# Designing a minibinder for a Cohnella nucleotidyltransferase domain protein

The target is a nucleotidyltransferase domain-containing protein from Cohnella.

Target sequence: MGTQVDFLVERCKAFAVILFGSAVKGQLRVDSDVDIAFLAHGQMSAYDRFMEAQRLSDLLKRDADLIDFSETSTVMQAQIVTTGKLLYDSEPSNRQKAFMVALKSYALLNEERAEIVKAFEKGPGG

Starting binder: SKLKKQIIALIDQLIDLIDYFLNNELSKKEAKKLVKEMKKLLKELKKAVKELEKSGEATSYQMRLAKRMVNTISMYINAFKKIYGFN

Folding the sequences together gives this model.
């Protein structure tokens, strides 16, 4: 638990670390990948992030996906925010702001509203 | 249909509050107060959706969309509580 956090803080300069995916629902011992997202102020090259993910996988002795929160899709950001488990947070204001921006960028509410309005207009009278 | 209009109005009010929450830097106290108002409106929306189902005015498809919207709004409210660290 603390091992992956310490790794990410030191190696990726993470100020927040979030566990998500199947590991949040109760860690499966067999064949489960570990999905970890982090927030950091700087940018890490794709090569360096790949290398750090390999080192993290070796440390955890299972496959680990390492995701830079700011560089993933708005769908993935929203899933991390809504379903993830916050493991570390040294900058609550910055983490909170980043999470709010992600939710704002996720257009699910507007799409669902439009769909229901259209359906109600085409439905049976009354 | 009055129920369908009521449901859309409640959805719009909730979206306005959610948008306000997302677009403003709120204190923990302000966020908690706003989430309380959102939860009040969500309760009214759930009641209106249940009344629509009982009325027989809506198709199964329309009911599925309404229930999905309730779930999505609930997801946002729960996320706000989680982000600010209150229950």
């Amino acid at each position: 638990m603390g091992t992956q956090v310490d790794f990410l803080v030191e190696r990726c300069k993470a100020f927040a670390v979030i566990l998500f995916g199947s590991a949040v629902k109760g860690q499966l011992r067999v064949d489960s990948d570990v999905d970890i997202a982090f927030l950091a102020h700087g940018q890490m090259s794709a090569y360096d992030r790949f290398m750090e993910a390999q080192r993290l996988s070796d440390l955890l002795k299972r496959d680990a996906d390492l995701i830079d929160f700011s560089e993933t899709s708005t769908v993935m950001q929203a899933q991390i925010v809504t379903t993830g488990k916050l493991l570390y947070d040294s900058e609550p204001s910055n983490r909170q702001k980043a999470f709010m921006v992600a939710l704002k960028s996720y257009a699910l509410l507007n799409e669902e509203r439009a769909e229901i309005v259209k359906a109600f207009e085409k439905g049976p009278g009354g | 249909s009055k129920l369908k209009k009521q449901i859309i109005a409640l959805i719009d009010q909730l979206i306005d509050l959610i948008d306000y929450f997302l677009n403003n830097e709120l204190s923990k106290k302000e966020a908690k107060k706003l989430v309380k108002e959102m939860k009040k409106l969500l309760k009214e929306l759930k009641k209106a959706v249940k009344e629509l189902e009982k009325s027989g005015e809506a198709t199964s498809y329309q009911m599925r969309l309404a229930k999905r919207m309730v779930n999505t709004i609930s997801m946002y409210i729960n996320a706000f509580k989680k982000i600010y660290g209150f229950n």

All structures here are predicted, and each effect comes from comparing computed interfaces, not from measurement.

## The third helix and its flanking loops

The binder's Met69 rests against the target's Leu109 and Glu112, so what does M69Q do? Computed binding hardly moves, and the starting design remains the running best. Gln69 hydrogen-bonds to the target backbone at Leu109 and Arg113 and lies against Glu112 and Ile116. These polar contacts may simply offset the loss of a greasy side chain.

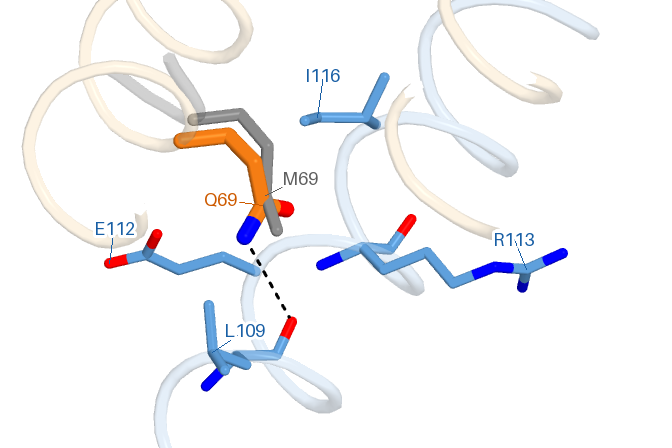
M69Q near the target's Leu109, Glu112, Arg113 and Ile116, with the old side chain gray, the new one orange and target residues blue. The close-ups each come from a single predicted structure, whose polar contacts are dashed; the text goes by what most predictions agree on, which may be fewer bonds.

What about Q62F, replacing a binder glutamine that hydrogen-bonds to the target's Ala119 backbone and touches Phe120? Predicted affinity is about the same, so the change is left behind. The ring meets the target's Ile116, Ala119 and Phe120, apparently an even trade for the hydrogen bond.

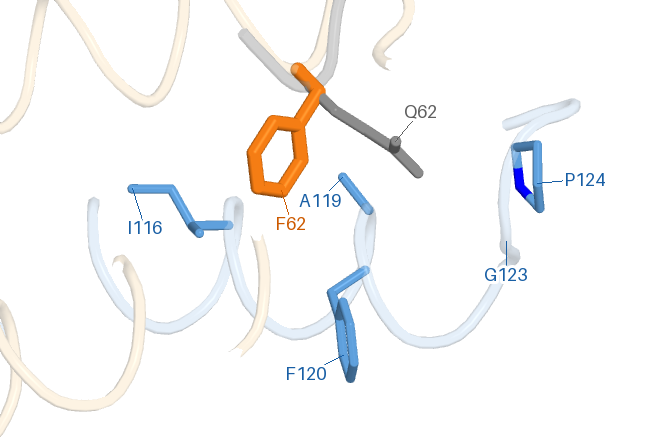
Q62F beside the target's Ile116, Ala119 and Phe120.

The binder's Glu25 pairs with the target's Lys97, Glu57 grazes its tail, and Met69 covers its Leu109 and Glu112. How does E25Y/E57M/M69D fare? This candidate is expected to reduce affinity. Tyr25 swaps the salt bridge for a hydrogen bond to the target's Ser93, Met57 makes little contact, and Asp69 sits close to the target's Glu112. Repulsion between those acids and the lost bridge could both contribute.

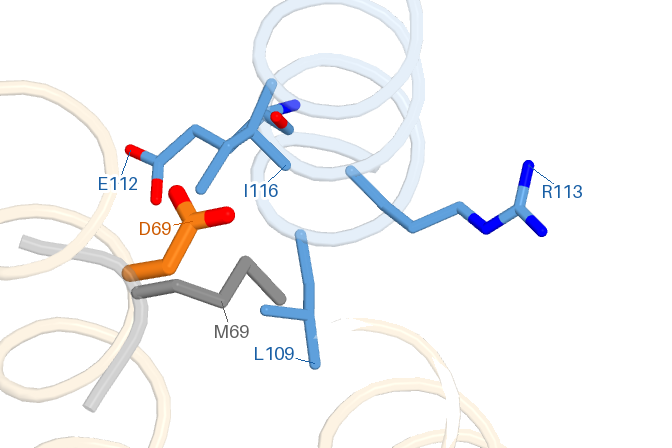
M69D among the target's Leu109, Glu112, Arg113 and Ile116.

What follows from R68H/K82S/I83D? The binder's Arg68 forms salt bridges with the target's Glu112 and Glu115, Lys82 bonds to its backbone at Thr82 and Gly84, and Ile83 nestles among its Val81, Gln96, Phe99 and Met100. Computed binding goes down. His68 keeps a hydrogen bond to Glu112 but neither bridge, and Ser82 loses contact. Asp83 pairs with the target's Arg95 but leaves Val81 and Phe99, suggesting that a charge suits this largely nonpolar pocket poorly, though any of these changes could matter.

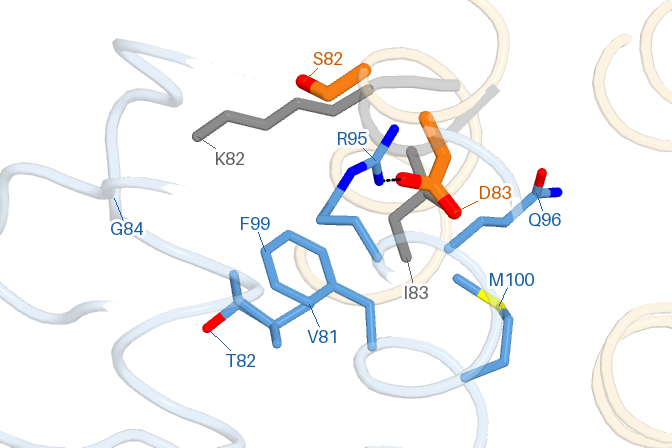
I83D/K82S with the target's Val81, Thr82, Gly84, Arg95, Phe99 and Met100.

The binder's Tyr84 leans on the target's Met100; what happens with Y84M? The change is expected to enhance affinity, and this candidate becomes the running best. Met84 touches the target's Gln96 as well as Met100, perhaps because a flexible chain follows this surface better than a rigid ring.

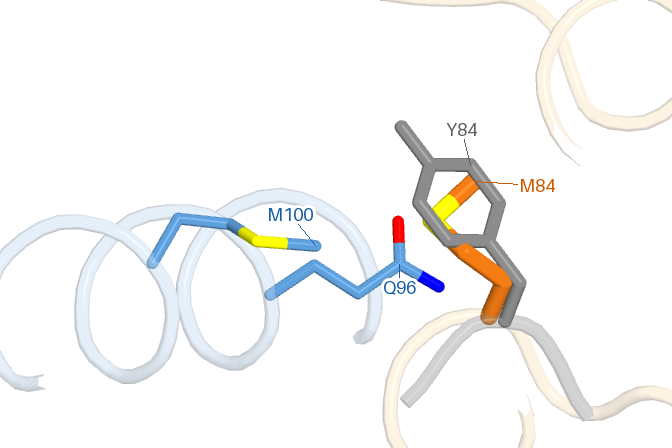
Y84M next to the target's Gln96 and Met100.

And T59S/R68K/I83K, where the binder's Thr59 touches the target's Pro124, Arg68 bridges its glutamates and Ile83 fills its pocket? Computed binding falls steeply. No reliable bound arrangement emerges, so there are no new contacts to read. Burying a lysine in the pocket is a plausible cause, but the changes cannot be separated.

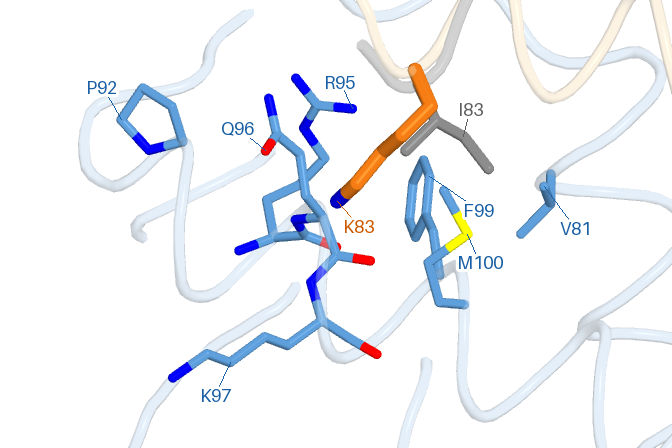
I83K overlaid on the running best's pose, near the target's Val81, Arg95, Phe99 and Met100.

The binder's Glu57 brushes the target's Pro124, while Leu65 lies on its Glu115 and Ile116. What comes of E57Q/L65Y? Predicted affinity holds level, and the running best stays. Gln57 makes no lasting contact, and Tyr65 additionally reaches the target's Ala119, while the binder's Ile11 and Thr72 give up contacts elsewhere.

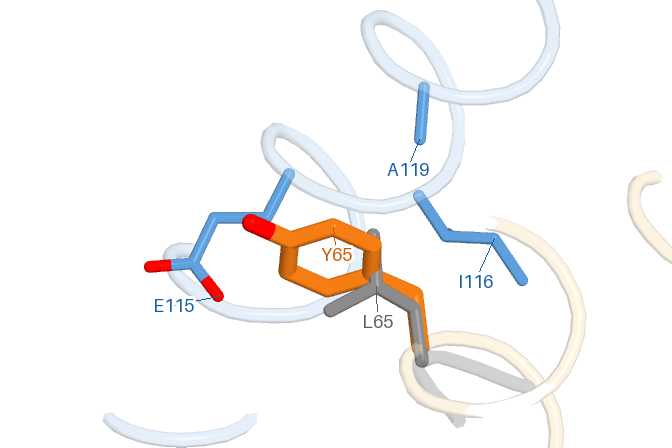
L65Y against the target's Glu115, Ile116 and Ala119.

How does L65F alone compare with the leucine on that same patch? Computed binding is essentially unchanged, and leucine is retained. Phe65 makes the same contacts as tyrosine, with the same losses elsewhere. The site seems to accept a ring without rewarding it.

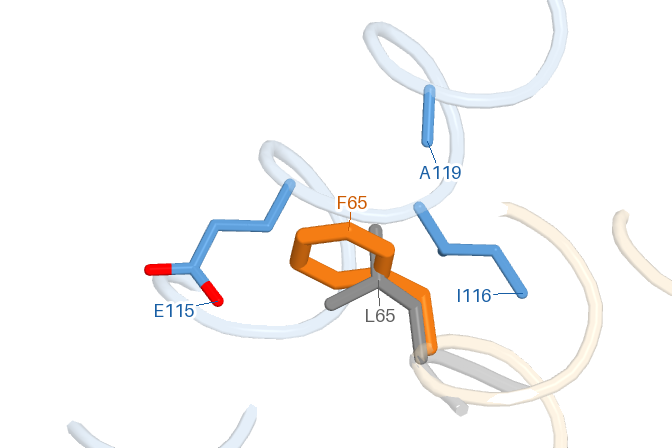
L65F against the target's Glu115, Ile116 and Ala119.

## Around the target's Lys104 and Phe120

The binder's Asn23 and Ala66 only skim the target's Lys104 and Ile116, respectively, and Gln62 bonds to its Ala119. What does N23D/Q62F/A66V bring? Computed binding goes up, and all three changes enter the running best. Asp23 forms a salt bridge with Lys104, while Val66 and Phe62 both press on Ile116. Since Q62F alone made little difference, the gain probably involves the new charge or the valine, possibly working with the ring.

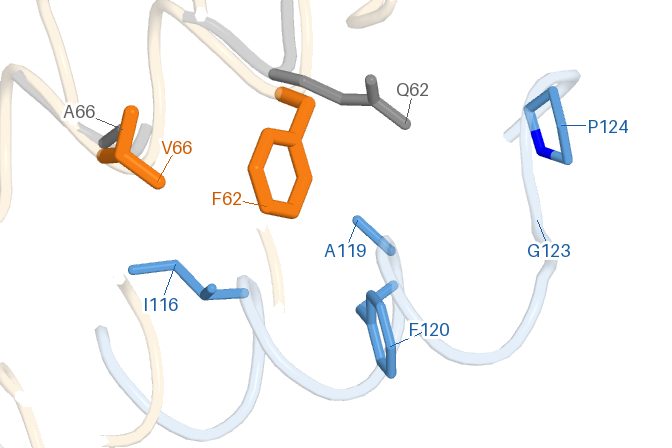
Q62F/A66V by the target's Ile116, Ala119 and Phe120.

What of S1W/M84N, when the binder's Ser1 scarcely reaches the target's Phe120 and Met84 rests on its Gln96? This pair is expected to reduce affinity sharply. Trp1 settles against Phe120, but Asn84 nearly loses Gln96. Given the earlier result with methionine, the short polar replacement is the likelier cause, although tryptophan is not tested alone.

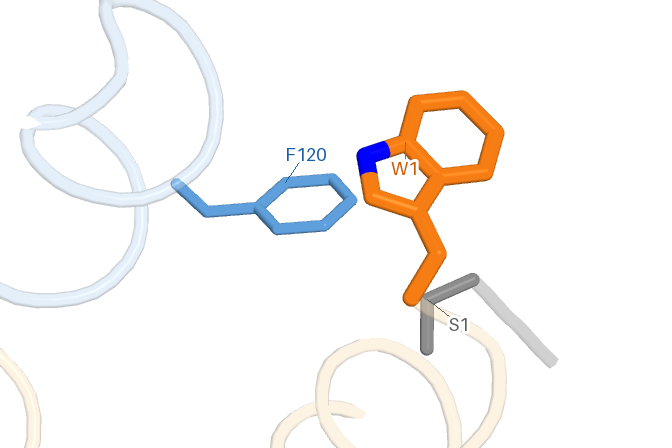
S1W near the target's Phe120.

## The middle of the interface and the helices behind it

The binder's Tyr76 sits against the target's Leu109, so where does Y76Q lead? Predicted affinity drops. Gln76 makes only glancing contact with the target's Leu103 and Leu109. These leucines probably need the broad nonpolar face that a ring supplies.

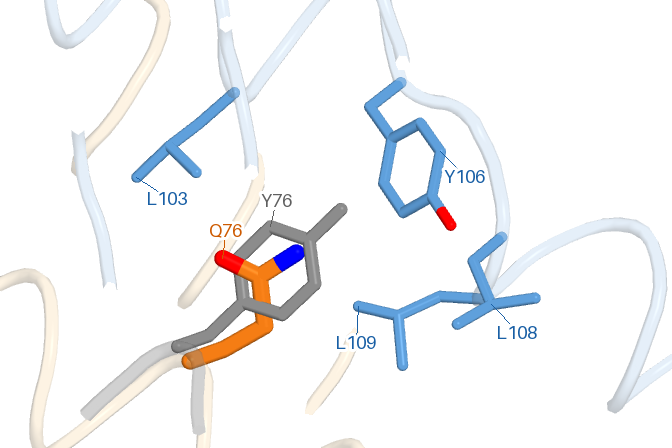
Y76Q among the target's Leu103, Tyr106, Leu108 and Leu109.

The binder's Met38, in its second helix, has no persistent contact with the target. What is the effect of M38I? It is expected to enhance affinity and joins the running best. Ile38 also stays clear of the target, though the binder's Asp19 now pairs with the target's Lys104. A shift in the binder's own packing is possible, but the contacts offer no direct explanation.

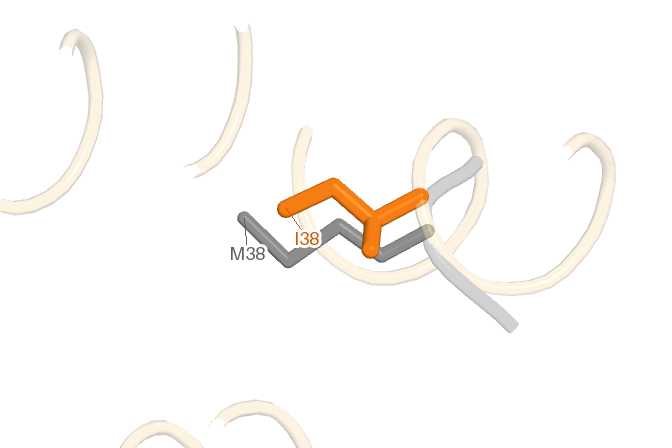
M38I, with no target residue close enough to draw.

How about I8L/I11L/D19N? The binder's Ile8 touches the target's Ile116 and Phe120, Ile11 skims its Arg113 and Ile116, and Asp19 pairs with its Lys104. Computed binding goes down. Leu8 keeps only Phe120, Leu11 leans on Ile116, and neutral Asn19 loses the salt bridge. The missing charge is a reasonable suspect, though the altered packing may share the blame.

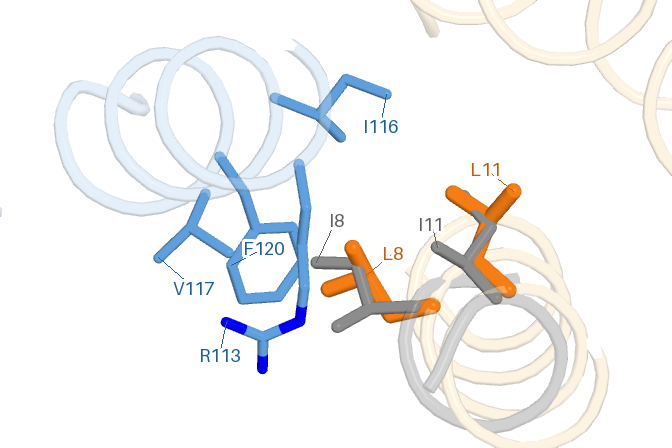
I8L/I11L facing the target's Arg113, Ile116, Val117 and Phe120.

## The Phe99 pocket and the edges of the interface

The binder's Ile83 sits between the target's Val81, Gln96, Phe99 and Met100. What does I83F do there? The prediction is a large loss of affinity. Phe83 keeps the backbone hydrogen bonds and touches Val81 and Phe99, but no longer packs against Gln96 or Met100, and salt bridges to the target's Lys97 and Lys104 disappear. The ring seems too bulky, so shape probably matters here as well as hydrophobicity.

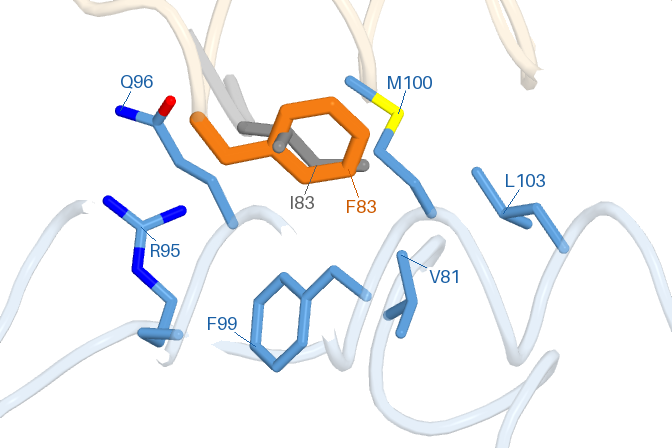
I83F amid the target's Val81, Gln96, Phe99 and Met100.

With the binder's Glu57 now free of the target and Met75 lying on the target's Thr82, how does E57Y/M75L turn out? The candidate is expected to reduce affinity. Tyr57 finds no partner, and Leu75 only just reaches Thr82, which suggests that methionine's length is useful.

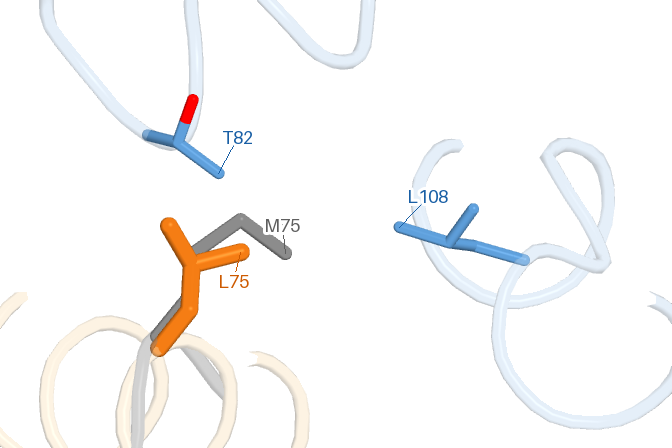
M75L near the target's Thr82 and Leu108.

What if that unengaged binder glutamate changes alone, as E57L? Computed binding stays much as it was, and the change is not adopted. Leu57 likewise misses the target. This tolerance points toward M75L as the cause of the previous drop, without proving it.

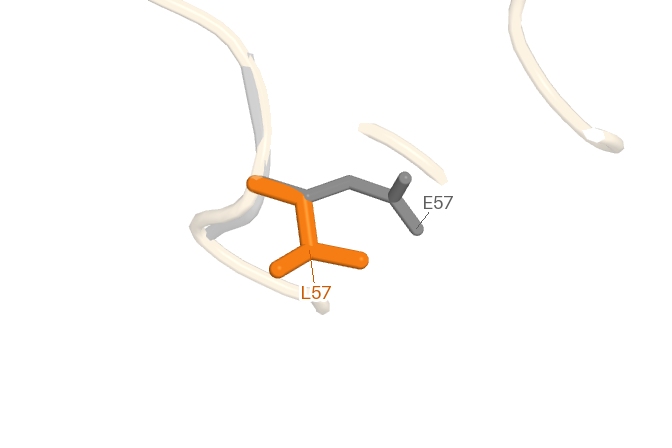
E57L, with no target residue within drawing range.

The binder's Ala58 makes no regular contact, while Phe62 touches the target's Ile116 and Phe120. What does A58H/F62K yield? Computed binding goes up, making this the running best. His58 meets Phe120, and Lys62 lies along the target's Ala119 and Phe120, presumably using its hydrocarbon stem. Together they may enclose Phe120 better, but neither is tested alone.

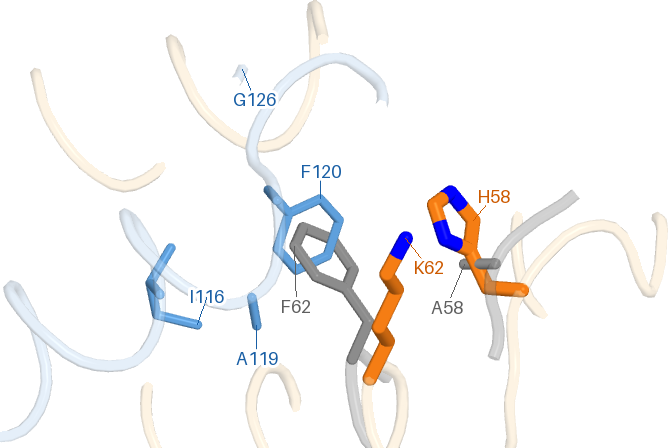
F62K/A58H around the target's Ile116, Ala119 and Phe120.

## What this target asks of a binder

That candidate is the best overall. It differs from the start by N23D/M38I/A58H/Q62K/A66V/Y84M and is predicted to bind far more strongly, with a confidently modelled interface.

Final binder: SKLKKQIIALIDQLIDLIDYFLDNELSKKEAKKLVKEIKKLLKELKKAVKELEKSGEHTSYKMRLVKRMVNTISMYINAFKKIMGFN

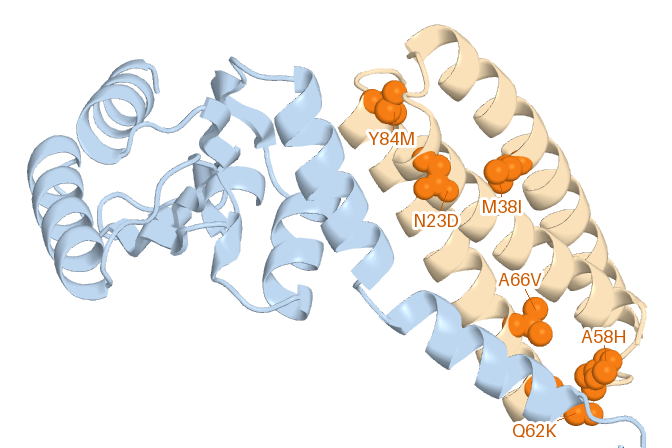
The final complex, with the target pale blue, the binder pale orange and the changed side chains as orange spheres.

The predictions favor a binder whose first and third helices cover the target's nonpolar surface from Phe99 to Phe120. On the binder, they prefer a compact, branched isoleucine at 83 for the pocket, a tyrosine ring at 76 against the leucines, and flexible methionine at 84 and probably 75. Near the target's Phe120, the favored design brings the binder's His58, Lys62 and Val66 together. Isoleucine at binder position 38 also helps, apparently indirectly.

The favored charges are complementary: the binder's Arg68 faces the target's Glu112 and Glu115, Asp12 faces Arg113, and Asp19 faces Lys104. Binder positions 57 and 65 appear tolerant. The predictions argue most clearly against a bulky ring at 83 or glutamine at 76. From combined changes, they also caution against a charge at 83, asparagine at 84, an acid at 69 and removing the salt bridges.